The target is a ferrous iron transporter FeoA-like domain-containing protein from Bacillota.

Target sequence: MKLTDTNSGTQYLVEEIQLELATKRRLESLGMTEGSKIYVMRKKRNGAVIIKIRGTRFALGREIVSGIQVRERTEKRDLT

Starting antibody Fv: VH: QITLKESGPTLVKPTQTLTLTCTVSGFSLSKMDIHWIRQPPGKALEWLGVIAINGVIAYNAAFMSRLTITKDNSKNQVVLTMNNMDPVDTATYYCARSNSTGLYLDYWGQGTLVTVSS VL: DIQMTQSPSSLSASVGDRVTITCKASQDISKKVAWYQQKPGKAPKLLIYDASSRFTGVPDRFSGSGYGTDFTFTISSLQPEDIATYFCQQALRLPLTFGQGTKLEIK

The two are predicted to dock like this:
Amino acid sequence: MKLTDTNSGTQYLVEEIQLELATKRRLESLGMTEGSKIYVMRKKRNGAVIIKIRGTRFALGREIVSGIQVRERTEKRDLT
Amino acid sequence: QITLKESGPTLVKPTQTLTLTCTVSGFSLSKMDIHWIRQPPGKALEWLGVIAINGVIAYNAAFMSRLTITKDNSKNQVVLTMNNMDPVDTATYYCARSNSTGLYLDYWGQGTLVTVSS
Amino acid sequence: DIQMTQSPSSLSASVGDRVTITCKASQDISKKVAWYQQKPGKAPKLLIYDASSRFTGVPDRFSGSGYGTDFTFTISSLQPEDIATYFCQQALRLPLTFGQGTKLEIK
């Protein structure tokens, strides 16, 4: 599912980052990679999404959010 | 000649909102990330957040929702806003830059001391 | 979050001495460590990145080594102008975290 379609207050795993290579690499260098565990904190009216990864909150604009595929947390070991 | 300079109030009362401006020169904000870091007197540096190129903004979760970072590329400015100030937030505040491939802070501003007291 | 534990907290040495400071990460950070110099009343300056690479303009008496969790910063021959506090920083991922610092004094 797309990050745009997630529910606030729920955990997900980053499945794929479908953005231009430079943007993808920057997100990765900041700590967002495929398999990253994320918590969706808030979704804004303008399409921006606030997520938490470990000790960091990311504010992602609509363009970035539209290129991120996530999957629901299914089992405890998927989260370790 | 790469420079960063912090500006804003040096004295803030508890519960007020702090606004600091980082003005940069010698590079483009479209190519470099800007971080905010603080140093309480006699204590370790604390990372506050980063505004990266491509519109990514990240904050230290220890500060909850108190932080907002924005930038204006046309003014060469990055702005930190920090809500609900408390005396424990007394620190020297720095802006610093990193490139897009790493998390090394290669150039820093001189810092500005912000004192929070009644 | 990745904690950086720095040792010693203070150090006194003579001009010409070899000075060594260590930093331990709470988890494997590969070579993703930086070392900064902060003189009294001044901002930090980047000296070493990627554990062992000197930043532009940094004298070759400053060096670094290490991989994984244990990192070393060395001044091969201490100069009077090296009086400062030195910090390590992990650069693997956010949030950025720093060692508590080592205050270096000249005898």

All structures and binding outcomes here are computed predictions, not laboratory measurements.

Step 1 is H:T101G in CDR-H3 (H: and L: mark the heavy and light chains, each numbered sequentially; target residues have no prefix). Once it is in the sequence, predicted affinity is lower. Threonine only grazes S29, and glycine makes no lasting contact, while L:D1 gains a hydrogen bond to the G55 backbone. These contacts hardly explain the loss; glycine may loosen the loop. The starting design remains the parent, the best design so far.

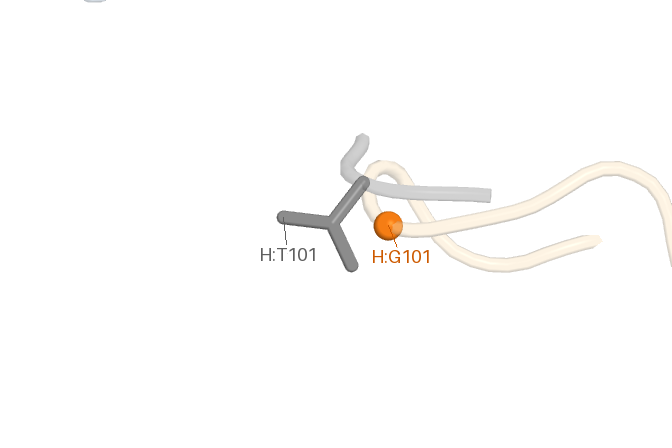
H:T101G, with no target residue near enough to draw; close-ups show old side chains in gray, new ones in orange and target residues in blue. Only one of the repeated predictions is pictured each time, with dashes for its possible hydrogen bonds; the discussion ignores those that don't recur across predictions.

Step 2 combines H:A52L and H:G55P in CDR-H2. This variant is predicted to gain a great deal of affinity. Where alanine brushed R26 and L30, leucine packs against L30. Proline replaces a glycine that scarcely reached the target, forming a backbone hydrogen bond with G61 and resting against E63 and I64. H:V56 shifts from L27 and L30 toward I64, and L:L94 adds a backbone bond with L30. Fuller hydrophobic packing and a stiffer loop may both contribute. Both mutations enter the parent.

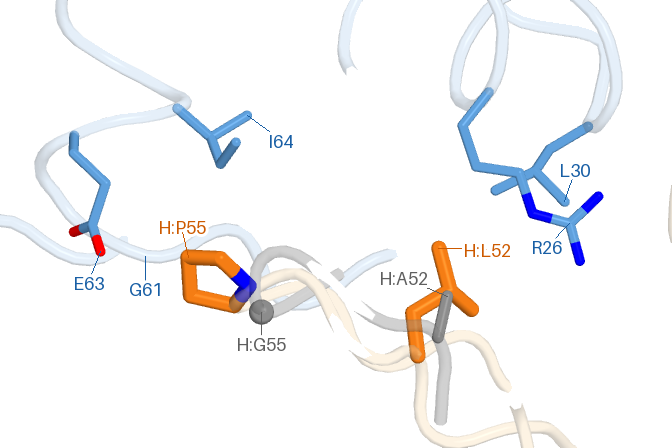
H:A52L and H:G55P with target R26, L30, G61, E63 and I64.

Step 3 pairs L:L92I with L:R93M in CDR-L3. In a word, predicted binding is worse. Isoleucine skims S29 as leucine did. Methionine keeps the packing against R54 and removes a positive charge beside it, which looks favorable, so the contacts leave the loss unexplained. Neither is kept.

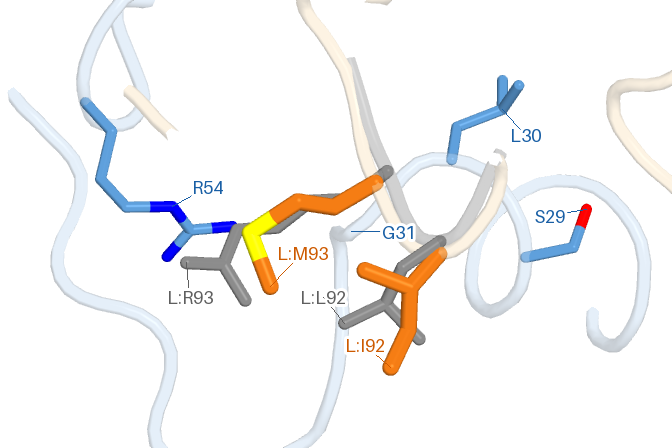
L:L92I and L:R93M with target S29, L30, G31 and R54.

Step 4 introduces H:A58G in CDR-H2; the binder is now expected to bind more readily. Alanine packed against F58, whereas glycine only lightly touches T56, R57 and F58. Why might less contact help? The flanking H:I57 and H:Y59 pair with the backbone of a target strand, and removing the methyl group may let that pairing settle. This becomes the parent.

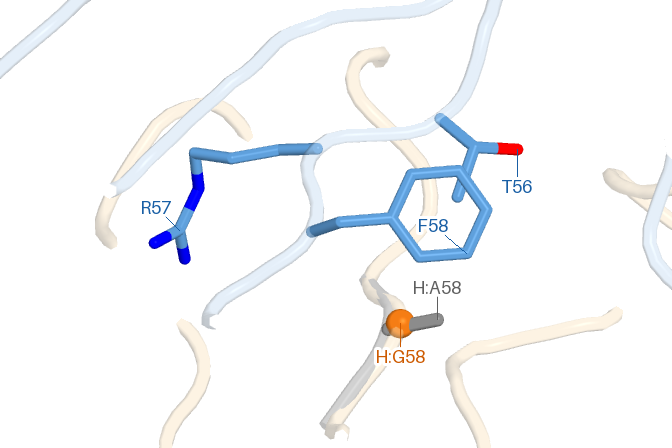
H:A58G with target T56, R57 and F58.

Step 5 makes H:P55T and L:L94V. Once both are in place, predicted affinity is about unchanged. Threonine retains the backbone bond with G61 and trades packing on I64 for packing and a hydrogen bond with E63. In CDR-L3, valine preserves leucine's contacts with L30, T56 and F58. The surviving backbone bonds may explain the tolerance. The parent stays.

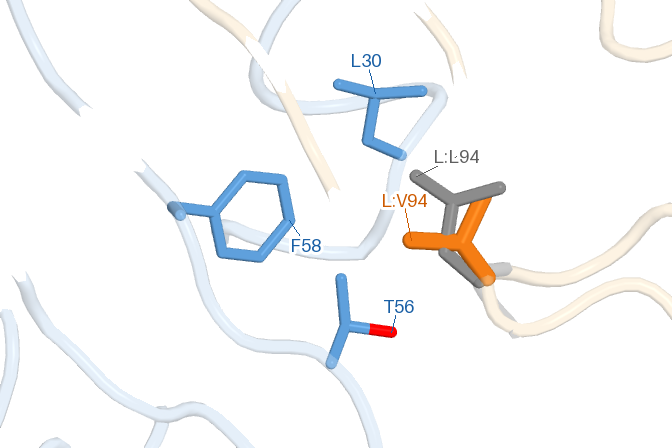
L:L94V with target L30, T56 and F58.

Step 6 combines H:G58L and H:Y59F. The variant is predicted to lose affinity heavily. Leucine reaches L30, but phenylalanine loses tyrosine's packing and backbone bond with R57, and H:P55 lets go of G61 and I64. Bulk at H:58 plausibly pries the paired backbones apart, although the two mutations are not tested separately. Both are discarded.

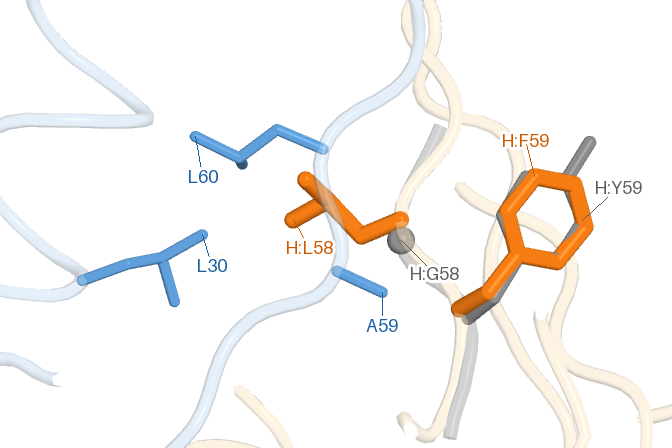
H:G58L and H:Y59F with target L30, A59 and L60, the old binder overlaid on the new pose.

Step 7 is H:S98E in CDR-H3. The one-word summary of the prediction is worse. Serine had no stable contact, and glutamate forms a salt bridge with R26. That gain cannot account for the result; perhaps stripping water from a carboxylate here costs more than the bridge returns. The parent keeps serine.

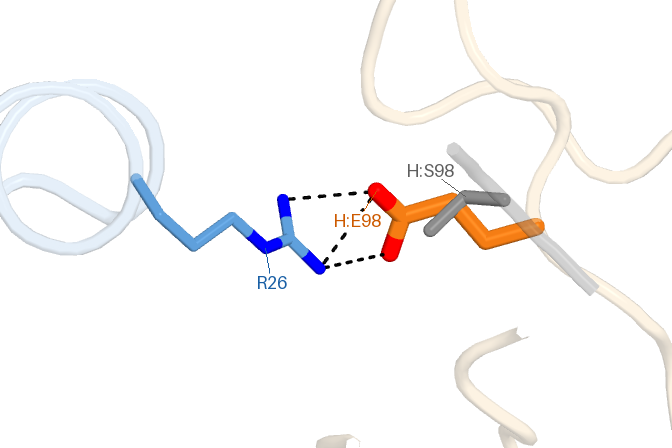
H:S98E with target R26.

Step 8 brings in H:D33E in CDR-H1 and H:N54I in CDR-H2; the modelled binder now binds more readily. Aspartate barely reached the helical residue R26, while the longer glutamate forms a salt bridge with it. Isoleucine gives up asparagine's hydrogen bonds to T23 and R26 and packs against R26, which also gains a bond from the H:S100 backbone. The pair seems to suit both the charged tip and the aliphatic stem of arginine. Both are carried forward.

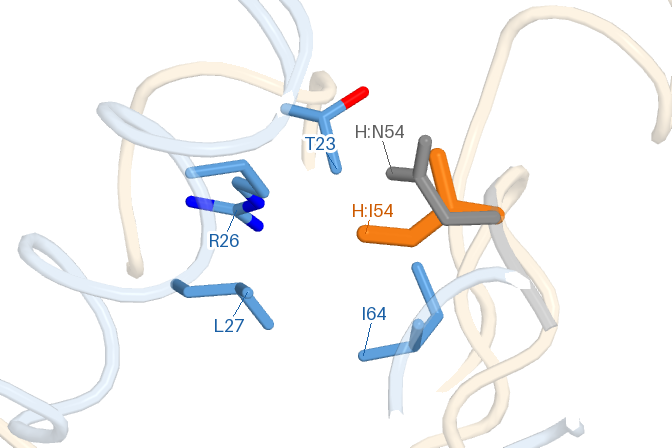
H:N54I with target T23, R26, L27 and I64.

Step 9 makes H:Y59R and, in CDR-H3, H:S100A. With these in the sequence, computed affinity is much the same. Arginine loses tyrosine's packing on R57 but keeps the backbone bond, and alanine keeps the backbone bond to R26. H:W47 adds packing on T56. The main chain appears to do much of the work at both mutated sites. The parent is unchanged.

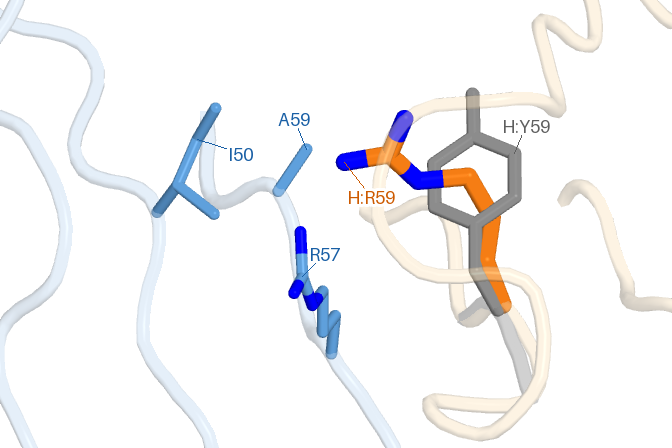
H:Y59R with target I50, R57 and A59.

Step 10 pairs H:V56F with H:S100W. This variant is expected to suffer a large loss of affinity. Valine sat against L60 and I64; phenylalanine leaves I64 and contacts L27, L30, M32, F58 and L60. Tryptophan keeps the backbone bond to R26 and adds packing on A22 and R26. More contact need not mean better fit, and either ring may crowd the interface. Neither is retained.

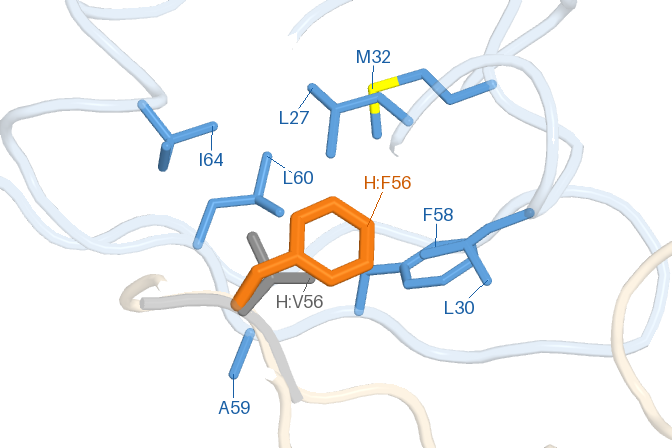
H:V56F with target L27, L30, M32, F58, L60 and I64.

Step 11 combines H:Y59P and L:L92F. Summed up in a word, modelled binding is worse. Proline has no amide hydrogen to donate, and the backbone bond with R57 disappears, as does the one between H:A61 and G55. Phenylalanine loses leucine's faint touch on S29. Broken strand pairing is the likelier cause, though it is not isolated. The parent stands.

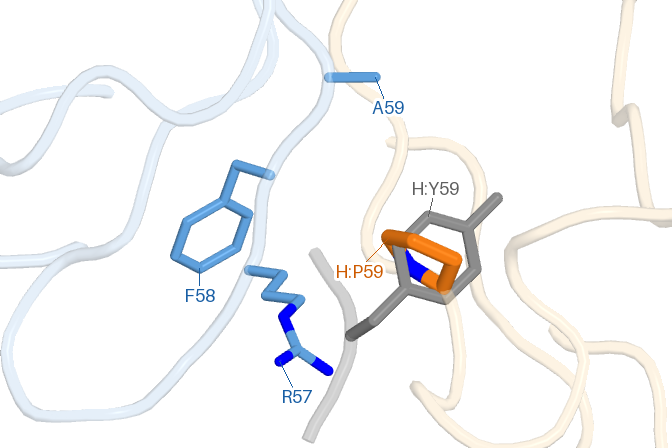
H:Y59P with target R57, F58 and A59.

Step 12 applies the reversion H:P55G; the binder is now predicted to bind less readily. The backbone bond with G61 and the packing on E63 and I64 give way to a glancing contact with A59. This single mutation shows that proline contributes in its own right, probably because glycine is too flexible or too small to hold those contacts. Proline stays.

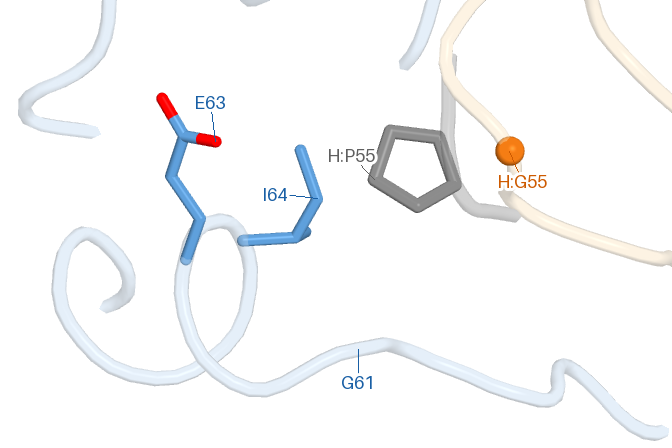
H:P55G with target G61, E63 and I64.

Step 13 is L:R93F. Once it is made, predicted affinity is essentially unchanged. Phenylalanine lies against G31 and R54 as arginine did, without placing a like charge near R54. That repulsion apparently costs little, or its removal is offset by something else. The parent keeps arginine.

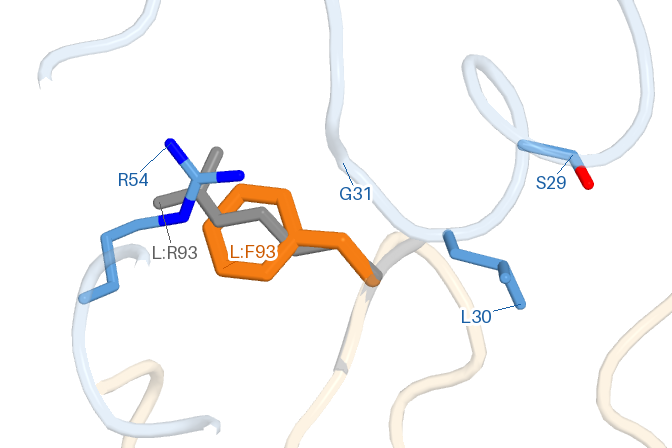
L:R93F with target S29, L30, G31 and R54.

Step 14 pairs H:V56F with H:L103M in CDR-H3. The variant loses affinity sharply in the prediction. Phenylalanine again leaves I64 and reaches L27, L30, M32 and F58, while methionine turns leucine's light touch on L30 into packing. A large loss with different partners points to the shared H:V56F, which may be too bulky here. Both are dropped.

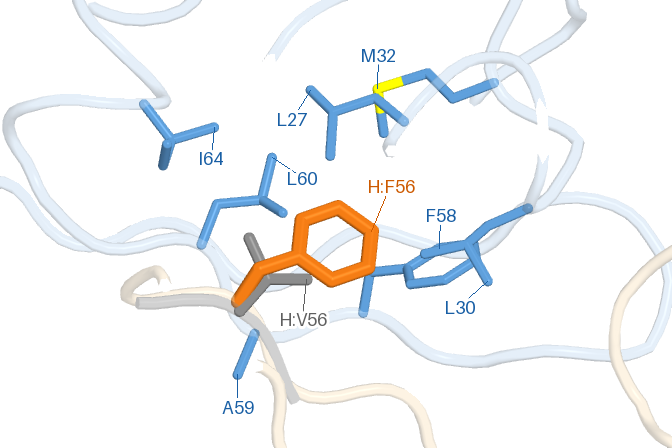
H:V56F with target L27, L30, M32, F58, L60 and I64.

Step 15 combines H:V56Y and H:S100D. Put briefly, expected binding is far worse. In the parent, valine packs against L60 and I64 and the serine backbone bonds to R26. The variant cannot be placed reliably on the target, so its contacts cannot be read. The result fits a dislike of rings at H:56, but aspartate may contribute. Neither is adopted.

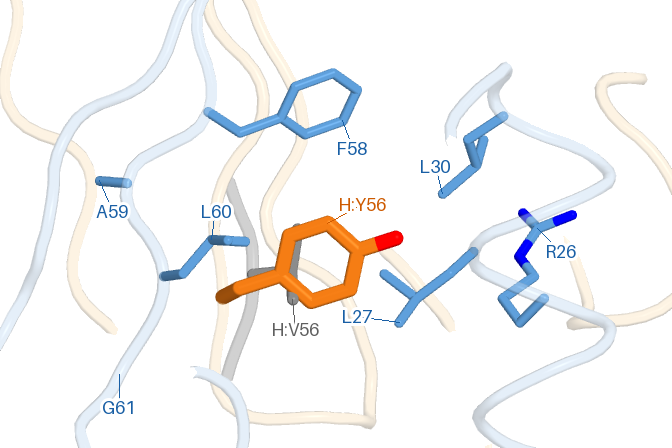
H:V56Y with target R26, L27, L30, F58, A59, L60 and G61.

The best design is the parent from step 8, predicted to bind far better than the start. It carries H:D33E, H:A52L, H:N54I, H:G55P and H:A58G, with the light chain unchanged.

Final design: VH: QITLKESGPTLVKPTQTLTLTCTVSGFSLSKMEIHWIRQPPGKALEWLGVILIIPVIGYNAAFMSRLTITKDNSKNQVVLTMNNMDPVDTATYYCARSNSTGLYLDYWGQGTLVTVSS VL: DIQMTQSPSSLSASVGDRVTITCKASQDISKKVAWYQQKPGKAPKLLIYDASSRFTGVPDRFSGSGYGTDFTFTISSLQPEDIATYFCQQALRLPLTFGQGTKLEIK

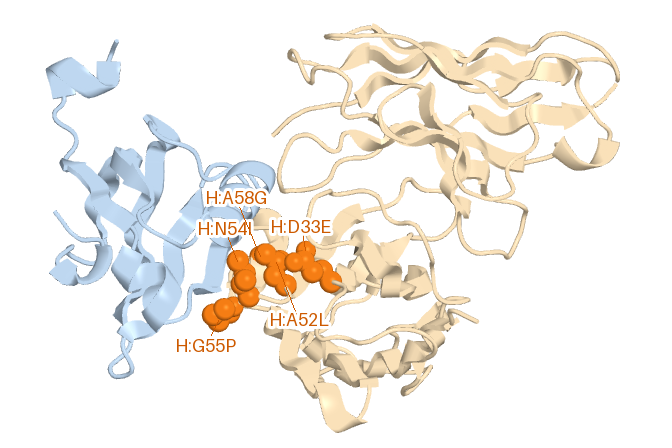
The whole final complex, with the target in pale blue, the binder in pale orange and side chains that differ from the start as orange spheres.

The predictions favor a binder that pairs its backbone with the target from G55 to G61, through H:P55, H:I57, H:Y59 and H:A61. Glycine is preferred to alanine at H:58, and proline to glycine at H:55, where threonine is also tolerated alongside L:L94V. Around this pairing they favor aliphatic side chains: H:L52 on L30, H:V56 on L60 and I64, and L:L94 on L30, T56 and F58. Target R26 is best served by H:E33 and H:I54, tested only together, with hydrogen bonds from the CDR-H3 backbone.

The predictions disfavor glutamate at H:98 and glycine at H:101. On the evidence of paired mutations, they also argue against aromatic rings at H:56 and against changes likely to disturb the backbone pairing, such as bulk at H:58 or proline at H:59.